# Edits to a minibinder against a DUF2508 family protein

The binder covered a mostly helical surface of a DUF2508 family protein from Clostridiaceae, where hydrophobic patches lay among charged side chains. The target sequence may represent only one domain. The starting binder had 90 residues and met this surface with three helices and a loop.

Target: MRGQQSFSNKEKNMSIIYNISNLLKRVKPDMKNNDFEYEEEMKNLKQAHKEWTQAEIYFESVKDDELIDHAIYNLEAAKKKYFYLLNRVREKIEKEKA

Starting binder: MSYLPLLLPETPEQRRESERAIASMAALARQFREQGDPELAEAFETGPQRAEGLPGLEAFFALWFAYEKYEEIMRRRARRRARRRRRRRR

Predicted complex (target, then binder):
């Protein structure tokens, strides 16, 4: 009961962040069986996630009507690549559980 | 198009944990915005928005990338504090 009585806002934020970190570690897919394939796939997935975020920022900054369609296609391509790579990770994890 | 993230192979426990993490990050974002830290607020806003309605694996990666962004920000701030201390040492 001691911990419930003295937390500041900083301590509450750090506690929540620590709990999120632990949750993410617990639900992280088991990748120990094939570290090299998972490591490369995770690198590609992380890069595709960054590219999707960059495409969103570009779309939000576009002011020229002639560039809006181009920005939308670029955004959709980045999103499709991200979900394609994510689906590959899902399929591999599901095979290893079977 | 609705590719219901629920149609494939996450356990109910994984779903509940993902939803709890989404809510926790959204709460952090609000708290950091109220505290006047929009950079950390933005870091915790994007993950829940992208994770909403997705299956556990997709939600996990959206949340994991948001947590990585938080760590990157904190490392950058720590490096800046260290540089200020070195300048003051003379």
């Amino acid at each position: 009961m001691r911990g419930q009585q003295s937390f500041s806002n900083k301590e509450k934020n750090m506690s929540i962040i620590y709990n999120i970190s632990n949750l993410l570690k617990r639900v992280k897919p088991d990748m120990k069986n094939n570290d090299f394939e998972y490591e490369e796939e995770m690198k590609n997935l992380k890069q595709a996630h960054k590219e999707w975020t960059q495409a969103e920022i570009y779309f939000e900054s576009v002011k020229d009507d002639e560039l809006i369609d181009h920005a939308i296609y670029n955004l959709e391509a980045a999103k499709k690549k991200y979900f394609y790579l994510l689906n590959r990770v899902r399929e591999k994890i599901e095979k290893e559980k079977a | 198009m609705s590719y219901l993230p629920l149609l494939l192979p996450e356990t109910p426990e994984q779903r509940r944990e993902s939803e709890r993490a989404i809510a926790s990050m959204a709460a952090l974002a609000r708290q950091f915005r109220e505290q006047g830290d929009p950079e950390l607020a933005e870091a915790f806003e994007t993950g829940p928005q992208r994770a909403e309605g997705l299956p556990g694996l997709e939600a996990f990666f959206a949340l994991w990338f948001a947590y990585e962004k938080y760590e990157e920000i904190m490392r950058r701030r720590a490096r800046r504090r260290a540089r200020r201390r070195r300048r003051r040492r003379r």

Every structure and binding outcome here came from computation, and nothing was measured. Each candidate was made from, and compared with, the incumbent, the best design up to that point.

## 1. Q35I

Binder Gln35, in the first helix, grazed target Asn13. The computed result for Q35I was essentially unaltered binding. The candidate could not be placed reliably on the target, but trading an amide for a branched hydrocarbon apparently mattered little at this peripheral site. The starting design remained the incumbent.

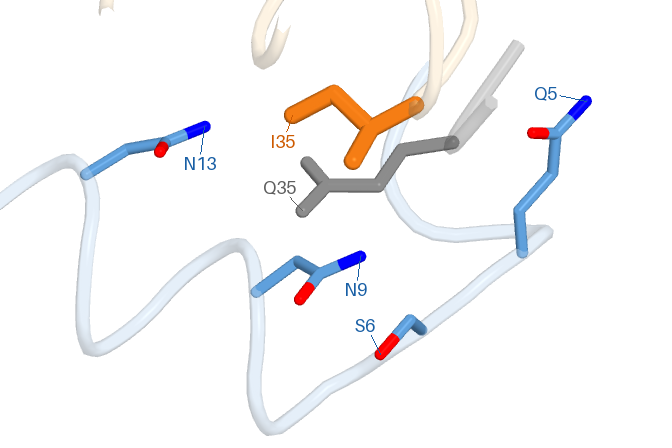
Q35I is shown with target Asn9 and Asn13, the old side chain in gray, the new one in orange and target residues in blue. Only one of the repeated predictions is pictured each time, with dashes for its possible hydrogen bonds; the text goes by what most predictions agree on, which may be fewer bonds.

## 2. M25H

Binder Met25, also in the first helix, lightly touched target Ile20. Given M25H, the candidate was expected to fall short of the incumbent in binding, and it was dropped. Its placement was uncertain. A rigid, polar imidazole may have suited the aliphatic isoleucine less well than flexible methionine did.

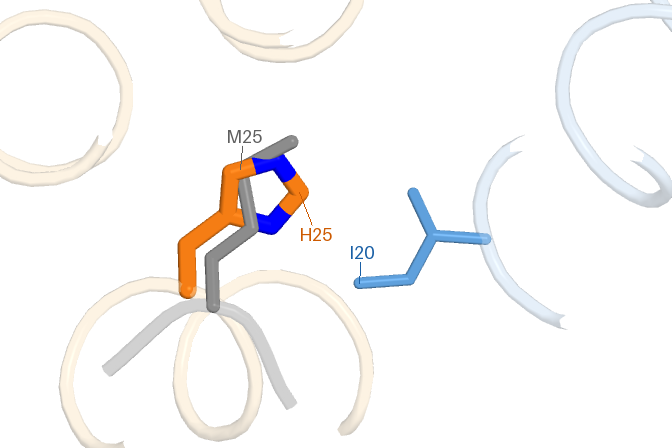
M25H is shown with target Ile20.

## 3. A62Y

Binder Ala62, in the third helix, had no persistent contact with the target. With A62Y, predicted affinity stayed about level, and the edit was not kept. No dependable complex emerged to show whether the added ring found a partner.

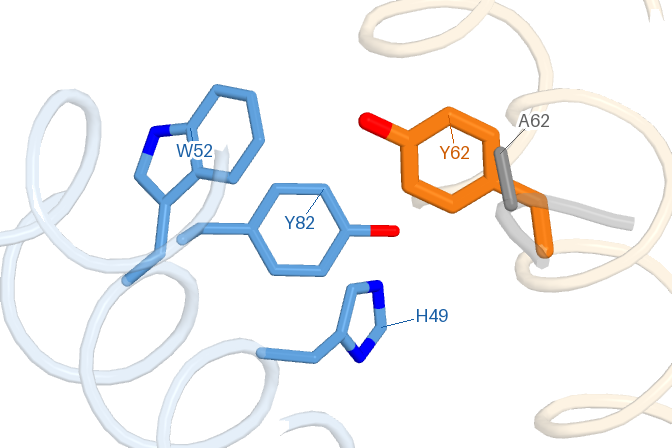
A62Y is shown with target His49, Trp52 and Tyr82.

## 4. P9Y, A21H and R50Y

Binder Pro9, in a loop, made no lasting target contact, and Ala21 brushed target Leu23. Binder Arg50, in the second helix, hydrogen-bonded to target His49 and Thr53, lay against Trp52 and formed a salt bridge with Glu56.

The P9Y, A21H and R50Y candidate showed poorer predicted binding and was discarded. Its binding mode was unresolved. Tyrosine could not have preserved the salt bridge, a plausible cost, although the other edits may have contributed.

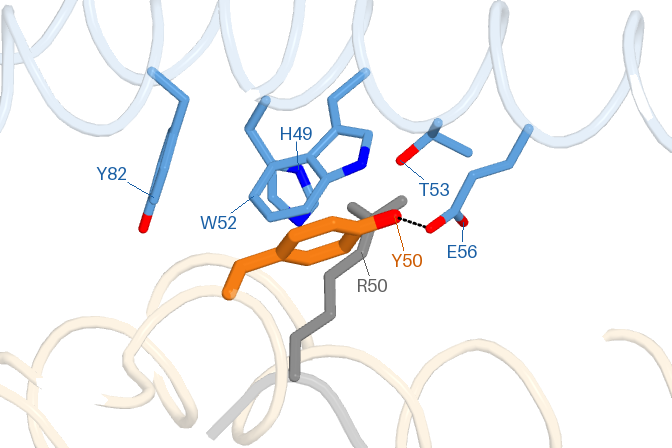
R50Y is shown with target His49, Trp52, Thr53 and Glu56.

## 5. L54F

Binder Leu54, in the loop before the third helix, rested against target Phe83. When L54F was introduced, the complex was predicted to be weaker, and leucine was retained. There was no trustworthy pose to inspect. Although aromatic rings can pair favorably, this space may have been too narrow for a second one.

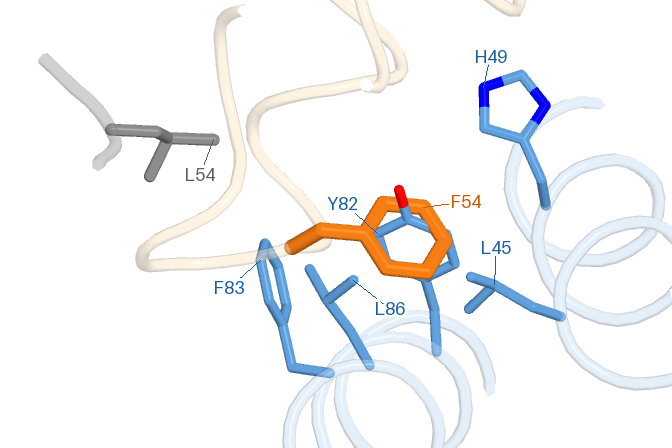
L54F is shown on the earlier design's pose, with target Tyr82, Phe83 and Leu86.

## 6. L63F, E68V and Y70F

In the binder's third helix, Leu63 skimmed target Leu24, Glu68 formed a salt bridge with target Lys46, and Tyr70 leaned on target Ile17. Together, L63F, E68V and Y70F rendered the binder less sticky toward the target in the prediction, and none was kept. The candidate had no well-defined placement. Removing the charge opposite Lys46 was a possible cause, but no edit was tested alone.

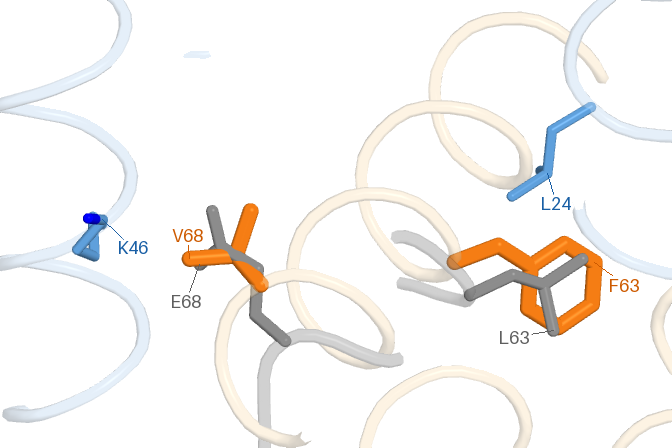
L63F and E68V are shown with target Leu24 and Lys46.

## 7. L57N

Binder Leu57, early in the third helix, sat against target Leu86, Arg90 and Ile93. The calculation for L57N gave weaker binding, so the incumbent stood. The new contacts could not be established. Asparagine, shorter and polar, was probably a poor match for a patch formed by aliphatic side chains and the hydrocarbon stem of an arginine.

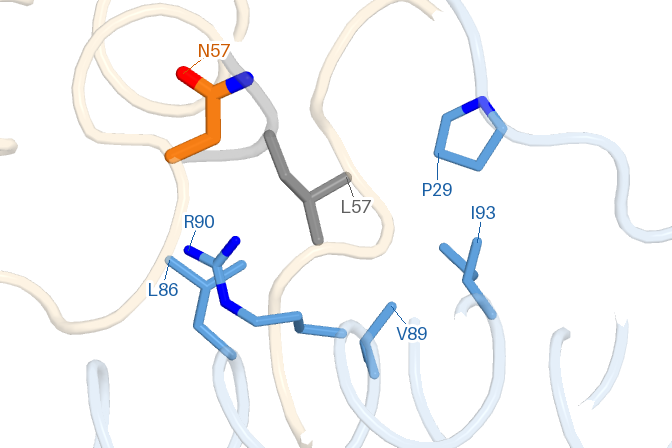
L57N is shown on the earlier design's pose, with target Leu86, Arg90 and Ile93.

## 8. F61Q

Binder Phe61, a turn further along, nestled among target Met42, Leu45, Leu86 and Val89. Given F61Q, the candidate was expected to bind less well than the incumbent, and it was set aside. Its position on the target was doubtful. Glutamine probably filled this hydrophobic pocket less completely while bringing in an amide that was costly to bury.

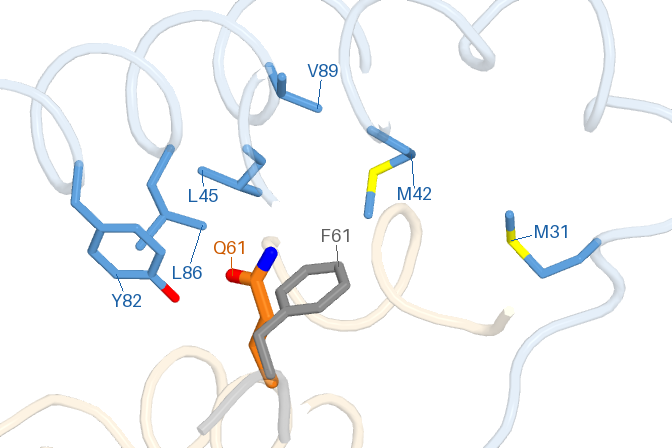
F61Q is shown with target Met42, Leu45, Leu86 and Val89.

## 9. F65Y

Binder Phe65, on the same helical face, contacted target Leu45, Lys46, His49 and Tyr82. With F65Y, predicted affinity decreased, and phenylalanine stayed. No reliable structure was obtained. Because the edit added only a hydroxyl, the site may have lacked either room or a hydrogen-bonding partner for that group.

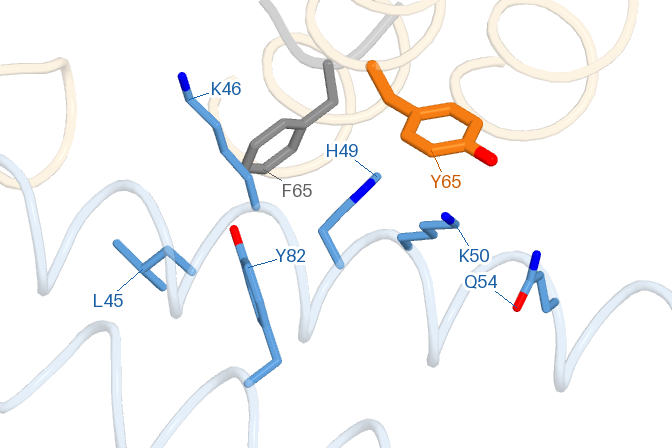
F65Y is shown with target Leu45, Lys46, His49 and Tyr82.

## 10. Y3F, F44D and R50G

Binder Tyr3, near the N-terminus, had no regular target partner. In the second helix, Phe44 just reached target Ile17, while Arg50 held its polar network with target His49, Thr53 and Glu56.

The Y3F, F44D and R50G candidate showed poorer computed binding and was not adopted. Its pose was indeterminate. Glycine removed the arginine's side chain and could have loosened the helix, while aspartate put a charge near an isoleucine. Either might have been responsible.

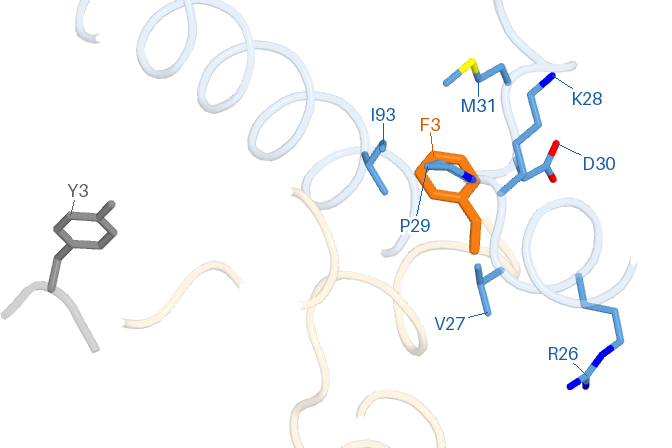
Y3F is shown on the earlier design's pose, with target residues including Arg26, Val27, Lys28 and Pro29.

## 11. S18F

Binder Ser18, in the first helix, made no sustained contact with the target. When S18F was introduced, the modelled complex was much tighter, and this candidate became the incumbent.

The new ring lay across target Leu23 and Val27, probably covering a hydrophobic patch that the small, polar serine had left unused. Elsewhere, binder Leu63 and Trp64 settled against target Leu24, Trp64 left target Met42, and Arg50 drew closer to target His49. The benefit may therefore have extended to the seating of the other helices.

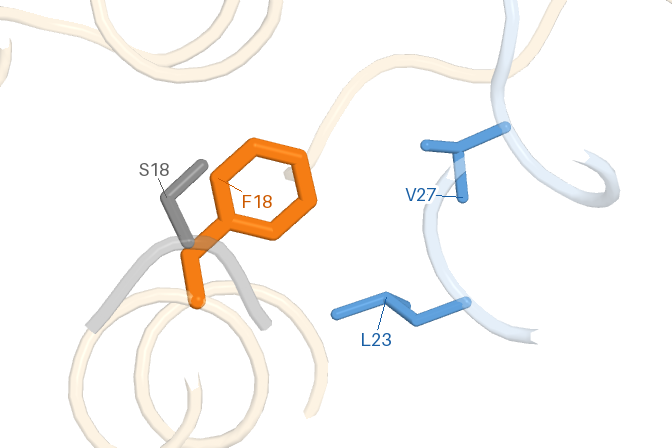
S18F is shown with target Leu23 and Val27.

## 12. L6S, F61L and W64Y

Binder Leu6, in the N-terminal loop, grazed target Lys97. Binder Phe61 occupied its hydrophobic pocket, and Trp64 lay against target Leu24 and Lys28. The combination of L6S, F61L and W64Y was predicted to make the binder less sticky, and it was dropped.

Ser6 had no stable partner, Leu61 kept target Met42 and Leu45 but lost Leu86 and Val89, and Tyr64 only brushed target Leu24. The binder shifted, bringing its Leu4 and Leu7 to target Tyr38 and its Ser24 to target Ile16. These gains apparently failed to offset the smaller side chains, whose individual effects were not separated here.

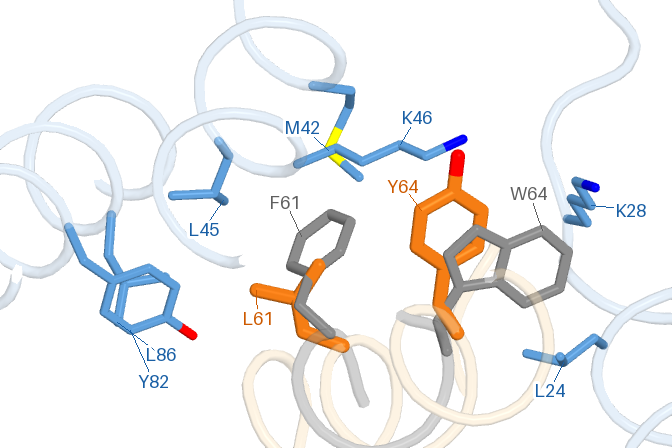
F61L and W64Y are shown with target Leu24, Lys28, Met42, Leu45 and Leu86.

## 13. L28F, E42D and R50K

Binder Leu28, in the first helix, fitted against target Asn13, Ile16 and Ile17. Binder Glu42 marginally touched target Ile57, and Arg50 engaged target His49, Trp52, Thr53 and Glu56. Binding computed for L28F, E42D and R50K together was far weaker, and the incumbent was kept.

No credible pose resulted. Lysine preserved the charge but lacked arginine's flat guanidinium group, which can donate hydrogen bonds in several directions, and phenylalanine may have crowded the leucine's site. The loss could not be assigned to one edit.

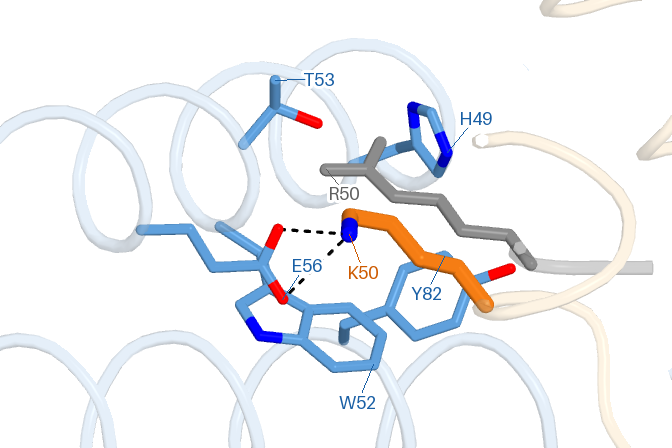
R50K is shown with target His49, Trp52, Thr53 and Glu56.

## 14. Q49R

Binder Gln49, in the second helix, had no consistent target contact. Given Q49R, the candidate was expected to surpass the incumbent in binding, and it took over with Phe18 retained.

Arg49 formed a salt bridge with target Glu56, which binder Arg50 also engaged. The longer, positive side chain probably improved charge complementarity there. Binder Leu7 also gained contact with target Lys97.

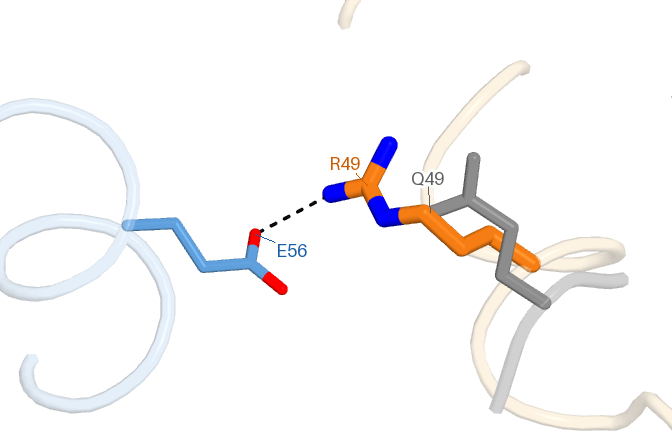
Q49R is shown with target Glu56.

## 15. L6K, S24D and Q35D

Binder Leu6 had no steady partner in this incumbent. In the first helix, binder Ser24 lay against target Ile20, and Gln35 skimmed target Asn9 and Asn13. With L6K, S24D and Q35D, predicted affinity increased, and all three were carried forward.

Lys6 lightly touched target Lys97, Asp24 rested on target Ile16, and Asp35 grazed target Asn13, while binder Leu7 lost its contact with Lys97. These contacts did not explain the gain, and no single edit could be credited.

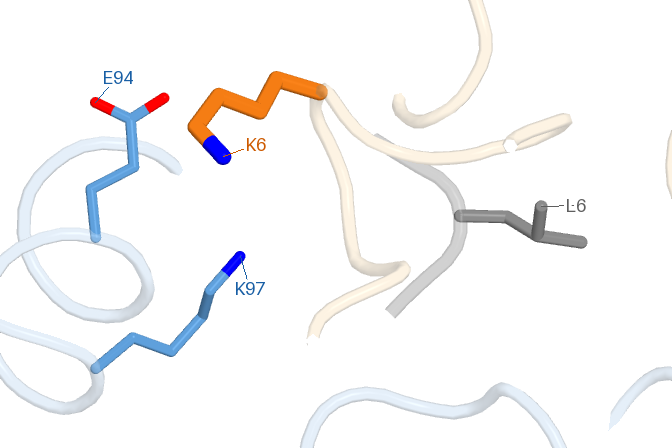
L6K is shown with target Glu94 and Lys97, with the old binder laid onto the new pose.

## 16. S2I, E10L and E42R

Binder Ser2 brushed target Lys97, while Glu10 in the loop and Glu42 in the second helix had no lasting target contacts. The S2I, E10L and E42R candidate showed roughly unchanged predicted binding and did not replace the incumbent.

Ile2 had no stable partner, Leu10 reached target Val27, and Arg42 lay against target Ile57 and formed a salt bridge with Glu60. Binder Leu8 and Trp64 gained target Pro29 and Lys25, respectively, but binder Glu58 lost target Phe83. The new contacts may have been offset by that loss or by the cost of ordering flexible segments.

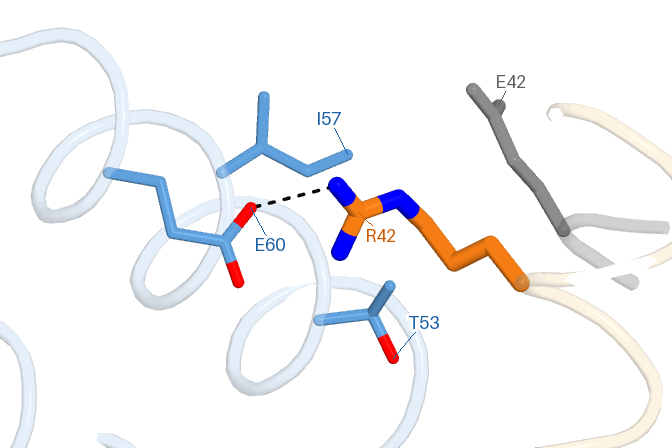
E42R is shown with target Thr53, Ile57 and Glu60.

## 17. F32L

Binder Phe32, in the first helix, made only glancing contact with target Asn13. When F32L was introduced, the complex was predicted to be much weaker, and the edit was rejected.

Leu32 still grazed Asn13, and binder Asp24 lost its contact with target Ile16. These small differences did not account for so large a decline. The ring may have supported the binder's own fold and thereby positioned the first helix.

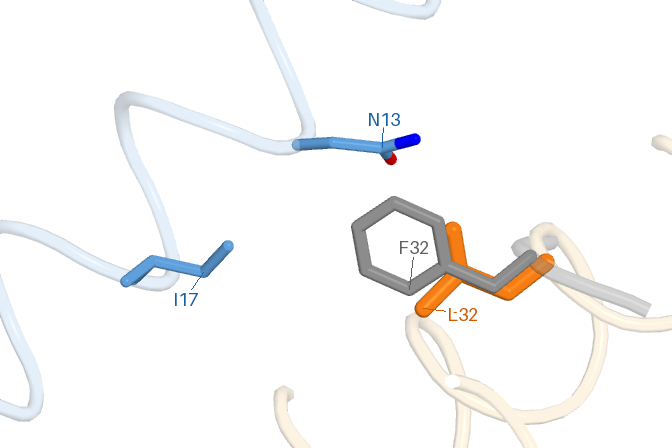
F32L is shown with target Asn13 and Ile17.

## 18. F61L

Binder Phe61 still spanned target Met42, Leu45, Leu86 and Val89. Alone, F61L rendered the binder far less sticky in the prediction, and the incumbent remained.

Leu61 kept only target Leu45. Binder Leu8, Leu54 and Leu63 lost target Val27, Phe83 and Leu24, respectively. New contacts, from binder Leu63 to target Ile20, Trp64 to target Met42 and Arg50 to the backbone of target His49, apparently did not compensate. Taken with the glutamine result, this suggested that the pocket required the ring's size and shape as well as hydrophobicity.

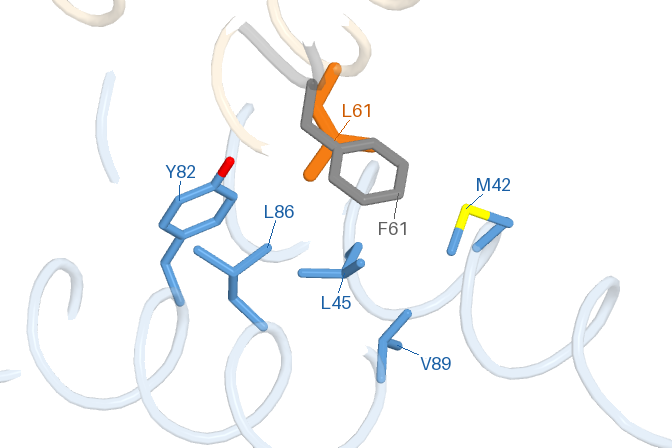
F61L is shown with target Met42, Leu45, Leu86 and Val89.

## Best design and target preferences

Candidate 15 was the best overall, carrying L6K, S18F, S24D, Q35D and Q49R. It had a confidently modelled interface and was predicted to bind far better than the starting design.

Final binder: MSYLPKLLPETPEQRREFERAIADMAALARQFREDGDPELAEAFETGPRRAEGLPGLEAFFALWFAYEKYEEIMRRRARRRARRRRRRRR

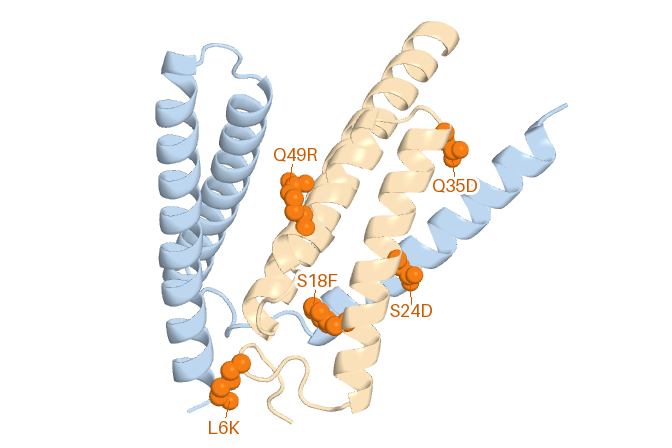
The final complex is shown with the target in pale blue, the binder in pale orange and side chains that differ from the start as orange spheres.

The predictions favored closely fitted hydrophobic side chains on the binder: Phe18 over target Leu23 and Val27, Phe61 in the pocket of target Met42, Leu45, Leu86 and Val89, and Phe65 beside target Leu45 and Tyr82. They also favored Leu54 at target Phe83, Leu57 at target Leu86 and Met25 at target Ile20, along with binder Phe32 despite its minimal contact. Binder Leu28, Phe60, Trp64 and Tyr67 extended the packing but were not tested individually.

Around these patches, the predictions favored positive charge opposite target Glu56, supplied by binder Arg49 and Arg50, although Arg50 was only ever changed alongside other residues. The model also paired binder Glu17, Glu58 and Glu68 with target Arg26, Arg90 and Lys46, respectively.

The edits to avoid, according to the predictions, were those that shrank the rings at binder positions 32 and 61, placed polar groups at 25, 57, 61 or 65, or enlarged Leu54 to phenylalanine. Extra contacts at the periphery did not by themselves ensure better predicted binding.